# An antibody Fv against a kinesin light chain from Mycena

The surface covered by this antibody Fv was a mostly helical patch of a Mycena kinesin light chain, where nonpolar and charged side chains lay beside a short loop. Structures and changes in binding were all computed by structure prediction, and none was measured at the bench.

Target sequence: MHRLGLTYSHLGEYKKAKDLEVMVLERRTTLLGQDHPDTLRAMGNLAATHSELGDFDKAKELEVTVLEKRTKLLGEDHPDTLSAMGNLAATHSEFRDFDKAKELKVQ

Starting Fv: VH: DVQLQQSGAELVRPGASVKLSCKASGYTSPIEILHWVKQTPVHGLEWIGAIDIDDGLTAYSQKFKGKATKTADKSSSTAYMELRSLTSEDSAVYYCTIGYFIRPERGYWGQGTLVTVSS VL: DIVMTQSPKSMSMSVGERVTLSCKASENVLKFLSWYQQKPEQSPKLLIYGVSNRHTGVPDRFTGSGSATDFTLTLSSVQAEDLADYYCGQRLGSPFTFGAGTKLELK

Here is the predicted structure of the unmutated complex.
């Protein structure tokens, strides 16, 4: 079962967004470094697109990295760190809903 | 068909400068990050730095800051690297490479340029 | 700098044998890990990108695996044309860094 709200008419646009976001992320890691705020934002953007495509493992890996780096750089109470916590929690919730929907289909 | 064509071998004196070139042909991308890599038997592969061919923005390994200067000519899709104040430590094969680690359908290397600094 | 440690330094193998090459990063490099092959008198050639994805034209006998800091390149059945130096490299942290390589020899 693919994500709720994702239509076939939008699938190609999410794949294009992923390709562009990968290029932006690679550019920013090269030119600004992995800890730069703009690089971390690019990681977050790519994670969001992975979630829209149903690639929750890939989304989680990026979101954990952003959370860890922001915690180290900004502290755990910083608004950007709290935003990273929220994004990771949302990805976990979407994965649980996917598993629950799959379980109900078996019944 | 994509190629990175590098300039020919250089034999130079200590203290001189050399300017290497790398031309991309048959390969187009909206984002062109070109990297320079040095190879010697002693140190292996060492990243020198990168340049965005479109806007000239650069990053350098701290080891090569001051030694290498990168430029680009957007209209000819050519990147340049000047090495200054050459010593025997600069004798190496220098490669250019283009590639996105996540999208390596664009992962190509030039043929290499041998630079020999003779005393 | 992120240190990339490869082992073994060299190995001698018979055609048809299974070989496993190790690459360890001093910190998490996410999926920004590639493997390169360099035959004598040639430039490096990309083999594996994103930890486990084969570049175009790379035979199925090459398999990349691993995560975070520990990565492996496996050849399921070594062929004579596989004699080369093998390098891992990371492009998450600046400066981008490579391992010292593993030399694969027939004998």
């Amino acid at each position: 079962m693919h994500r709720l709200g994702l239509t076939y008419s939008h699938l190609g646009e999410y794949k294009k967004a992923k390709d562009l976001e990968v290029m932006v992320l690679e550019r920013r890691t090269t030119l600004l470094g992995q800890d730069h705020p703009d690089t971390l934002r690019a990681m977050g953007n790519l994670a969001a697109t992975h979630s829209e495509l149903g690639d929750f493992d890939k989304a989680k890996e990026l979101e954990v990295t952003v959370l860890e780096k922001r915690t180290k750089l900004l502290g755990e109470d910083h608004p950007d760190t709290l935003s990273a916590m929220g994004n990771l929690a949302a990805t976990h919730s979407e994965f649980r809903d996917f598993d629950k929907a799959k379980e109900l289909k078996v019944q | 068909d994509v190629q990175l064509q590098q300039s020919g071998a250089e034999l130079v004196r200590p203290g001189a400068s050399v300017k290497l070139s790398c031309k991309a042909s048959g390969y187009t991308s909206p984002i062109e990050i070109l990297h320079w890599v040095k190879q010697t038997p002693v140190h292996g592969l060492e990243w020198i730095g990168a340049i965005d061919i479109d806007d000239g923005l650069t990053a350098y390994s701290q080891k090569f800051k001051g030694k290498a200067t990168k430029t680009a000519d957007k209209s000819s899709s050519t990147a340049y690297m000047e090495l200054r104040s050459l010593t025997s430590e600069d004798s190496a094969v220098y490669y250019c490479t283009i590639g996105y680690f996540i999208r390596p359908e664009r992962g190509y290397w030039g043929q290499g340029t041998l630079v020999t600094v003779s005393s | 700098d992120i240190v990339m440690t490869q082992s073994p330094k060299s190995m001698s193998m018979s055609v048809g044998e299974r070989v496993t090459l190790s690459c360890k990063a001093s910190e998490n490099v996410l999926k920004f890990l590639s493997w390169y092959q360099q035959k004598p008198e040639q430039s490096p050639k990309l083999l594996i990108y994103g930890v486990s994805n084969r570049h175009t034209g790379v035979p199925d006998r090459f398999t990349g695996s691993g995560s975070a800091t520990d990565f492996t390149l496996t050849l399921s059945s070594v062929q004579a044309e596989d004699l080369a130096d093998y390098y891992c490299g990371q492009r998450l942290g600046s400066p981008f860094t490579f391992g010292a390589g593993t030399k694969l020899e027939l004998k």

Numbering runs sequentially along each chain, without a standard antibody scheme. Heavy-chain and light-chain always refer to the antibody. Each trial altered the incumbent, the best design up to that point, and was compared with it. The starting Fv could not be placed on the target with confidence.

## Heavy-chain Ile33 to Val, Asp55 to Glu and Gly99 to Asn

With these three mutations, predicted binding deteriorated. They shortened a CDR-H1 side chain, lengthened an acid in CDR-H2 and added an amide in CDR-H3. Neither design docked reliably, so contacts offered no explanation, and the start remained the incumbent.

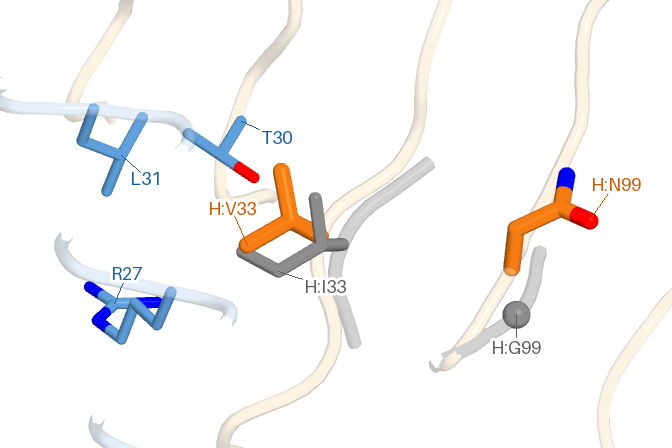
Heavy-chain Ile33 to Val and Gly99 to Asn near target Arg27, Thr30 and Leu31, with old side chains gray, new ones orange and target residues blue. Throughout, dashed lines are the polar contacts of just the one model drawn; only those that persist from model to model count as bonds in the text.

## Heavy-chain Ile33 to His

The sequence containing Ile33 to His was predicted to bind more loosely and was dropped. A polar ring may have been a poor substitute for a branched hydrocarbon, although both placements were too uncertain to show why.

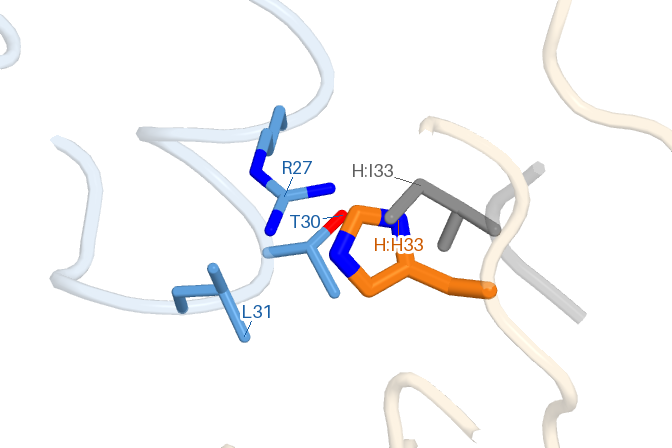
Heavy-chain Ile33 to His with target Arg27, Thr30 and Leu31.

## Heavy-chain Leu57 to Glu

The computed verdict on Leu57 to Glu was an improved binder, which became the incumbent. The Fv now settled into a credible position, with this CDR-H2 glutamate forming a salt bridge to target Arg27 and resting against target Leu31. Charge pairing probably helped define the orientation.

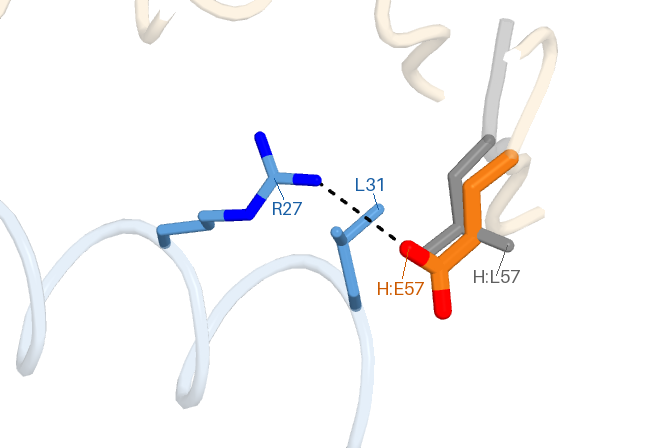
Heavy-chain Leu57 to Glu beside target Arg27 and Leu31.

## Light-chain Leu30 to Trp

For Leu30 to Trp, binding was expected to fall sharply. The CDR-L1 leucine had lain against target Glu61 and Thr65, whereas the variant had no dependable placement. The indole may have been too bulky, and leucine stayed.

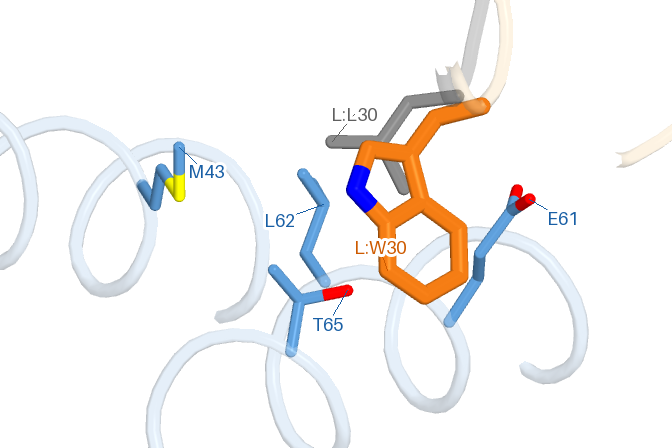
Light-chain Leu30 to Trp, overlaid on the earlier pose, with target Met43, Glu61, Leu62 and Thr65.

## Light-chain Phe32 to Asp

Predicted binding deteriorated greatly with Phe32 to Asp, which was rejected. The CDR-L1 ring had covered target Leu25 and Glu26, and without it the docking became uncertain. Aspartate plausibly both gave up nonpolar contact and brought negative charge toward the glutamate.

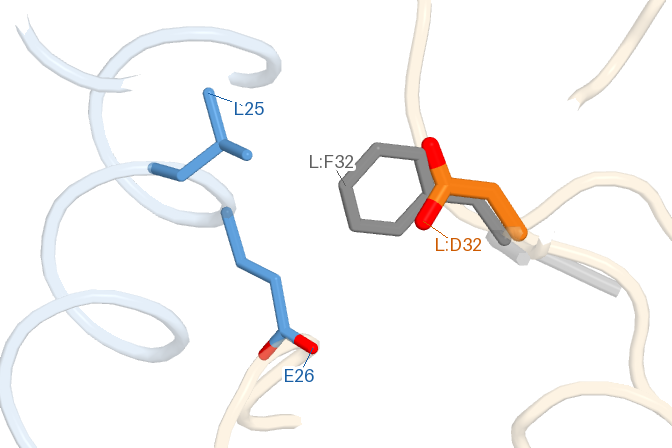
Light-chain Phe32 to Asp, overlaid on the earlier pose, with target Leu25 and Glu26.

## Light-chain Leu30 to Phe

The Leu30 to Phe variant was modelled as binding far more loosely and was discarded. As with tryptophan, no reliable arrangement emerged. Together, the two trials suggested that the space beside target Glu61 and Thr65 suited an aliphatic side chain better than a rigid ring.

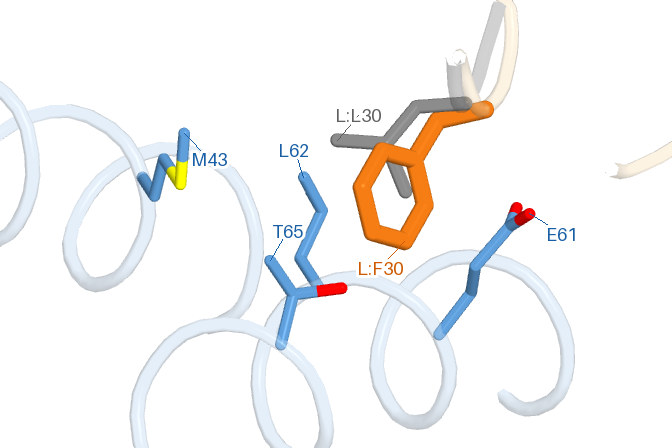
Light-chain Leu30 to Phe, overlaid on the earlier pose, with target Met43, Glu61, Leu62 and Thr65.

## Heavy-chain Ser29 to Gly and Tyr100 to Lys, light-chain Gly93 to Arg

These mutations gave a severely impaired binder in the prediction and were not kept. Ser29 had grazed target Met23, Tyr100 had leaned on target Glu26, and Gly93 in CDR-L3 had brushed target Thr29 and Gln34. The variant could not be positioned reliably, and the loss could not be assigned to any one mutation.

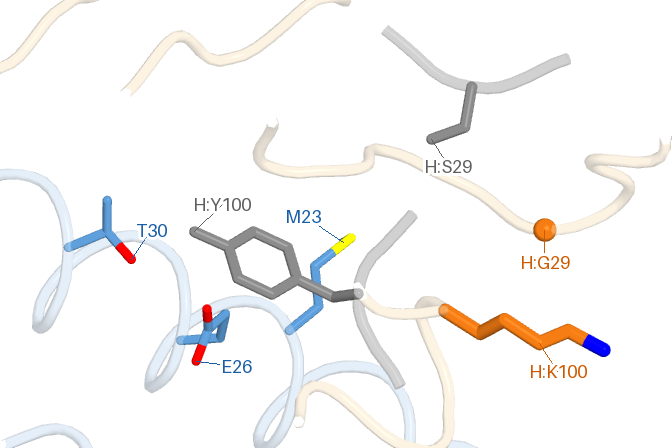
Heavy-chain Tyr100 to Lys and Ser29 to Gly with target Met23, Glu26 and Thr30.

## Heavy-chain Phe101 to Lys

For Phe101 to Lys, the expectation was a steep fall in binding. This CDR-H3 phenylalanine had made only glancing contact with target Glu26, which a lysine might in principle have paired with. Instead the docking became unreliable, and phenylalanine stayed.

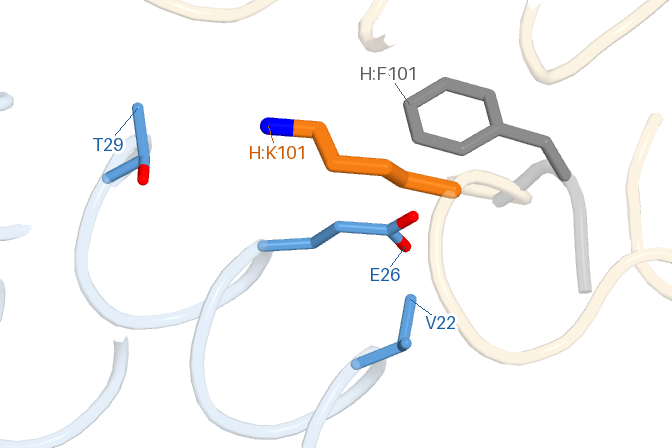
Heavy-chain Phe101 to Lys, overlaid on the earlier pose, with target Val22, Glu26 and Thr29.

## Heavy-chain Phe101 to Arg

With Phe101 to Arg, predicted binding deteriorated greatly, and no trustworthy placement remained. The variant was dropped. The ring's slight contact did not explain either loss, but the two trials suggested that this position needed nonpolar character more than a charge complementary to target Glu26.

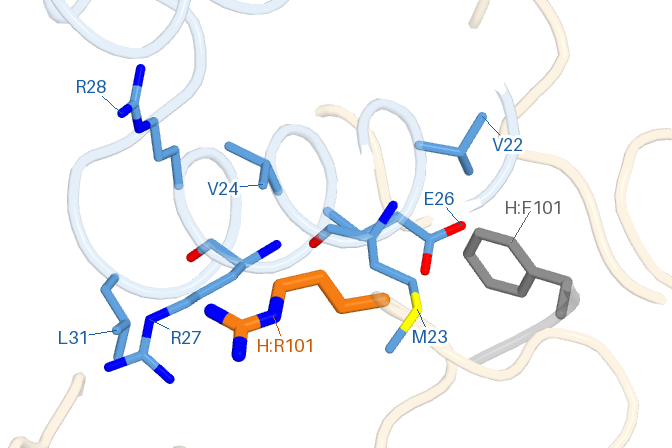
Heavy-chain Phe101 to Arg, overlaid on the earlier pose, with target residues including Val22, Glu26 and Arg27.

## Heavy-chain Ile31 to Arg

The sequence containing Ile31 to Arg was predicted to bind about as tightly as the incumbent, which stood. The CDR-H1 isoleucine had rested on target Met23, while arginine put a positive charge near target Arg27. Tolerance of so unpromising an exchange suggested that the position contributed little.

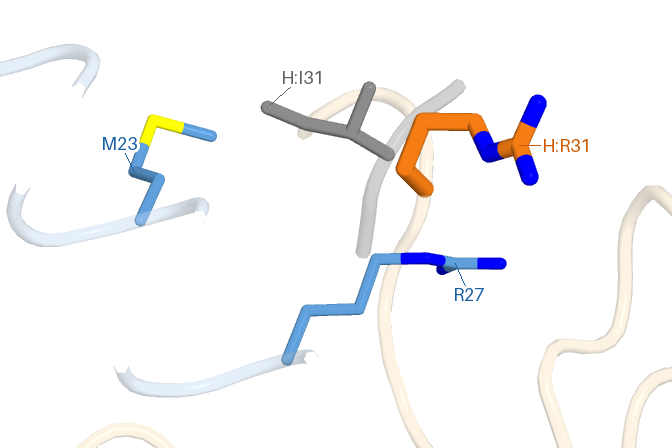
Heavy-chain Ile31 to Arg near target Met23 and Arg27.

## Heavy-chain Ile33 to Arg

The computed verdict on Ile33 to Arg was a greatly impaired binder, and it was rejected. Isoleucine had nestled against target Arg27 and Leu31, but the variant lacked a settled position. Like the earlier histidine, arginine probably suited this nonpolar contact poorly, and it may also have been repelled by Arg27.

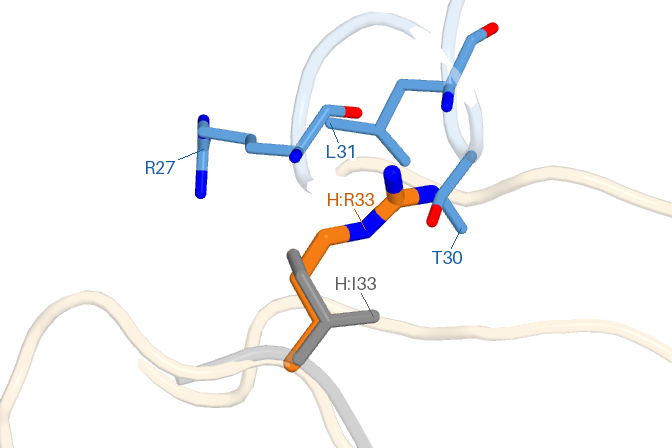
Heavy-chain Ile33 to Arg, overlaid on the earlier pose, with target Arg27, Thr30 and Leu31.

## Heavy-chain Ile102 to Leu

For Ile102 to Leu, binding was expected to rise, and the variant became the incumbent. Isoleucine had contacted target Asp19 and Val22. Leucine kept Val22 and formed a backbone hydrogen bond to target Glu26, while heavy-chain Arg103 reached target Met23 and light-chain Phe32 reached target Thr29. Moving the branch point may have helped CDR-H3 settle in this particular design.

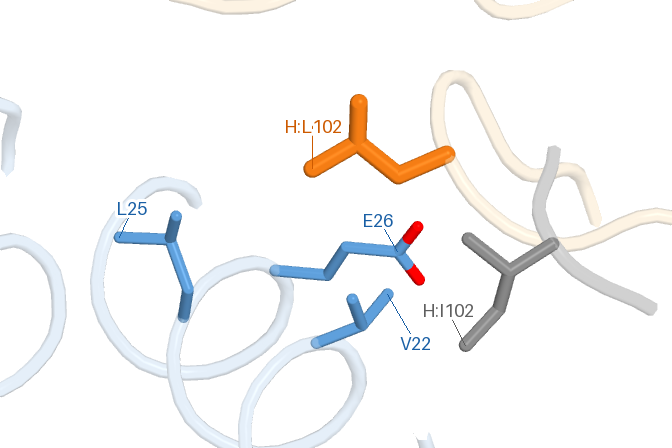
Heavy-chain Ile102 to Leu, with the old binder overlaid on the new pose, beside target Val22, Leu25 and Glu26.

## Heavy-chain Glu32 to Pro and Gly99 to Leu, light-chain Phe32 to Tyr

Predicted binding improved with these mutations, and all three were carried forward. Neither heavy-chain position touched the target consistently, before or after. The light-chain ring moved from target Leu25 and Thr29 to Thr65, where the tyrosine made both close contact and a hydrogen bond.

The whole Fv shifted. Heavy-chain Pro30, Ile33 and Phe101 gained contact with target Met23, Thr30 and Leu25, respectively, while heavy-chain Asp52, Phe101 and Arg103 drew away from target Arg27, Glu26 and Met23. The new hydroxyl or altered loop shapes could have been responsible, but no variant separated them.

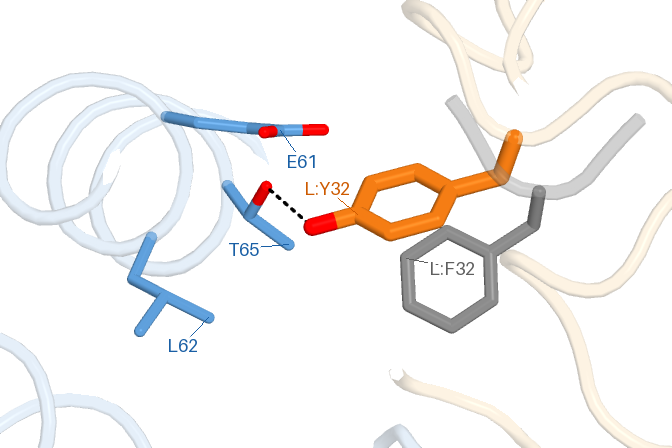
Light-chain Phe32 to Tyr, with the old binder overlaid on the new pose, beside target Glu61, Leu62 and Thr65.

## Light-chain Phe96 to Tyr

The Phe96 to Tyr variant was modelled as binding more tightly and took over as incumbent. Phenylalanine had skimmed target Gln34, and tyrosine skimmed Thr29 as well. Hydrogen bonds from CDR-L3 to Gln34 were rearranged: light-chain Ser94 gained one through its backbone, while those from its side chain and the Gly93 backbone disappeared. These changes did not clearly explain the gain.

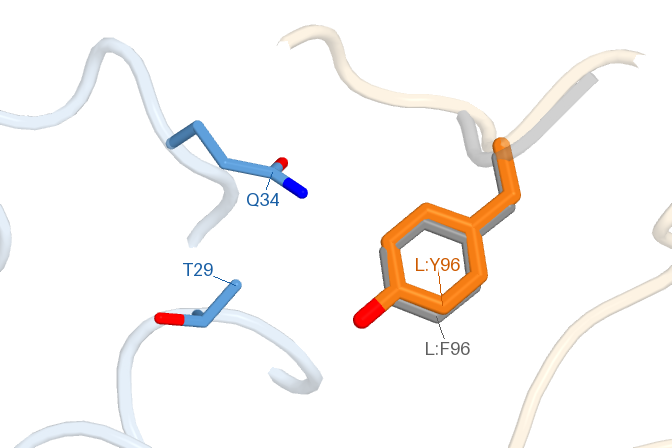
Light-chain Phe96 to Tyr near target Thr29 and Gln34.

## Heavy-chain Phe101 to Thr and Leu102 to Asp, light-chain Arg91 to Lys

This combination was predicted to be a much poorer binder and was discarded. Phe101 had by now lodged among target Leu25, Thr29, Gln34 and Met43, and Leu102 against target Val22, Leu25, Glu26 and Leu46. Both backbones had hydrogen-bonded to Glu26, and that of Arg91 to Gln34. The variant had no reliable placement. Putting small polar groups on a largely nonpolar patch was a plausible cause, though the mutations were not separated.

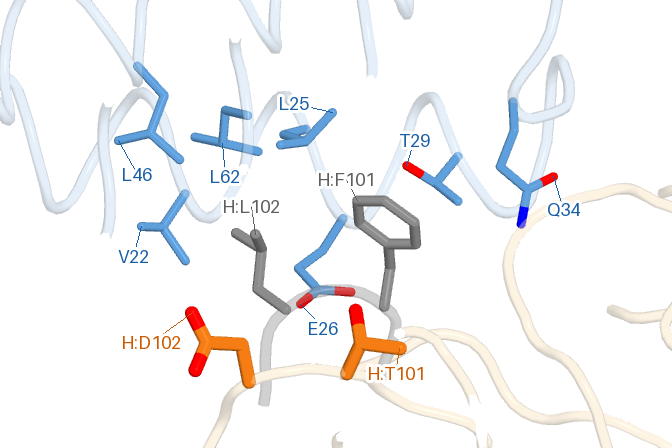
Heavy-chain Leu102 to Asp and Phe101 to Thr, overlaid on the earlier pose, with target residues including Val22, Leu25, Glu26 and Thr29.

## Light-chain Arg91 to His

For Arg91 to His, binding was expected to rise, and the mutation was kept. The CDR-L3 residue lost its backbone hydrogen bond to target Gln34 and made no lasting contact in exchange, so the benefit was probably indirect. Heavy-chain Ile33 gained target Leu31, Phe101 traded target Gln34 for Leu62, and the Arg103 backbone bonded to target Glu26. Heavy-chain Leu102 left target Leu46, and light-chain Leu30 left target Glu68.

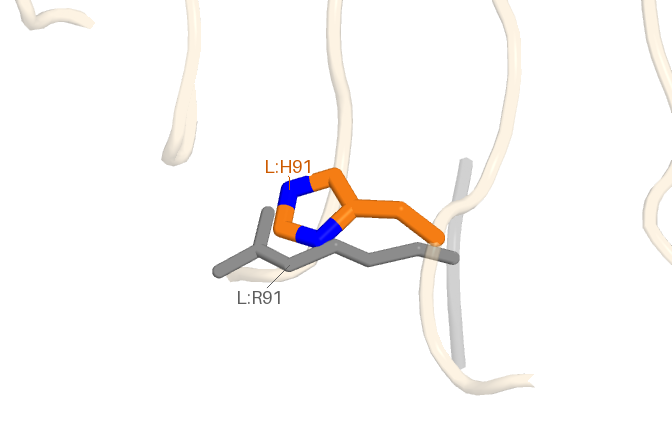
Light-chain Arg91 to His, with no target residue close enough to be drawn.

## Heavy-chain Leu102 to Ile

Predicted binding held steady with Leu102 to Ile, so the incumbent retained leucine. Both isomers lay against target Val22, Leu25 and Glu26 and made the backbone hydrogen bond to Glu26. Heavy-chain Arg103 picked up target Val22, and light-chain Leu30 regained target Glu68. Leucine's earlier advantage apparently depended on the surrounding design.

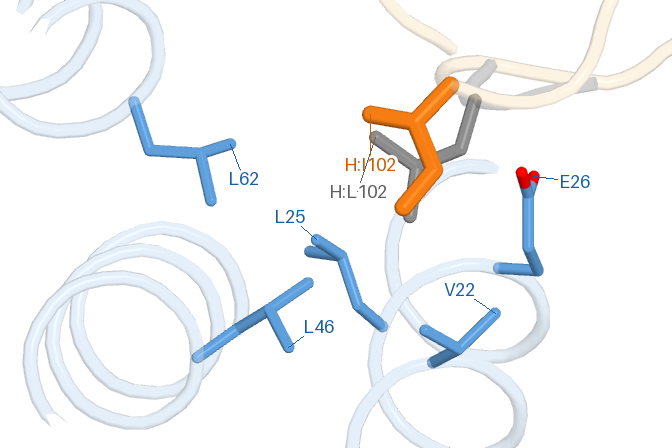
Heavy-chain Leu102 to Ile with target Val22, Leu25, Glu26, Leu46 and Leu62.

## Heavy-chain Asp55 to Tyr and Phe101 to Leu, light-chain Tyr96 to Phe

The sequence containing these mutations was predicted to bind far more loosely and was rejected. Tyr55 only grazed target Arg27, where aspartate had formed a salt bridge. Leu101 kept target Leu25, Thr29 and the backbone bond to Glu26, but fell short of Met43 and Leu62. Phe96 merely brushed target Gln34, lacking the hydrogen bond that tyrosine had by then made to target Thr30.

Heavy-chain Ile33 gained target Thr30, but light-chain Glu27, Leu30 and Ser94 lost contacts with target Lys72, Val64 and Thr29, respectively. Each mutation removed an interaction, and their shares of the loss remained unknown.

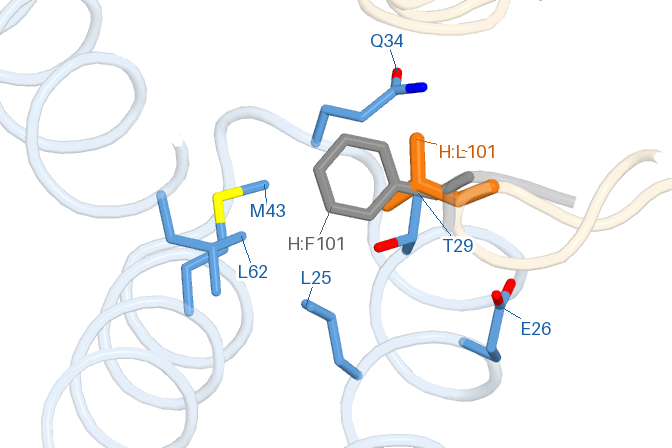
Heavy-chain Phe101 to Leu with target residues including Leu25, Thr29, Met43 and Leu62.

## The resulting design and the target's preferences

The best design carried heavy-chain Glu32 to Pro, Leu57 to Glu, Gly99 to Leu and Ile102 to Leu, with light-chain Phe32 to Tyr, Arg91 to His and Phe96 to Tyr. Its interface was modelled with confidence, and its predicted binding far exceeded that of the start.

Final Fv: VH: DVQLQQSGAELVRPGASVKLSCKASGYTSPIPILHWVKQTPVHGLEWIGAIDIDDGETAYSQKFKGKATKTADKSSSTAYMELRSLTSEDSAVYYCTILYFLRPERGYWGQGTLVTVSS VL: DIVMTQSPKSMSMSVGERVTLSCKASENVLKYLSWYQQKPEQSPKLLIYGVSNRHTGVPDRFTGSGSATDFTLTLSSVQAEDLADYYCGQHLGSPYTFGAGTKLELK

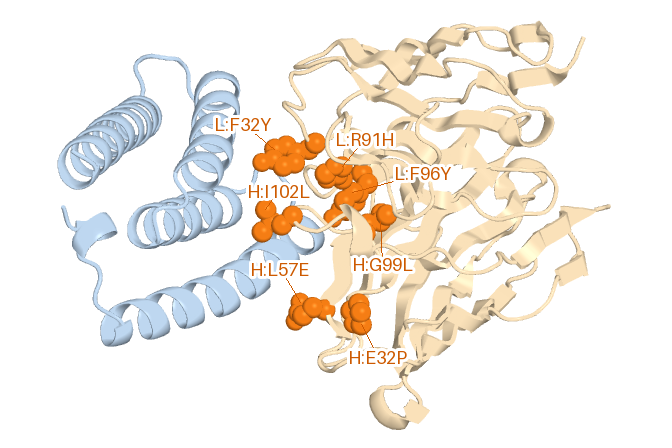
The whole final complex, with the target pale blue, the binder pale orange and side chains that differ from the start as orange spheres.

The predictions favored a nonpolar CDR-H3 tip: phenylalanine at heavy-chain 101 against target Leu25, Thr29, Met43 and Leu62, and leucine or isoleucine at 102 against target Val22 and Leu25. The backbone of heavy-chain 101 to 103 hydrogen-bonded to target Glu26. On either side, they favored aliphatic residues, with heavy-chain Ile33 against target Arg27 and Leu31, and light-chain Leu30 against target Val64 and Thr65.

Around this core, the modelled interface paired acids with bases: heavy-chain Asp52 and Asp55 with target Arg27, and light-chain Glu27 with target Lys72. Light-chain Gln90, Gly93, Ser94 and Tyr96 supplied hydrogen bonds to the target's Thr29, Thr30 and Gln34 region. Heavy-chain Glu57 and light-chain Tyr32 were retained, although their earlier contacts did not feature in the final interface.

The predictions disfavored positive charge at heavy-chain 101, histidine or arginine at heavy-chain 33, aromatic rings at light-chain 30 and aspartate at light-chain 32.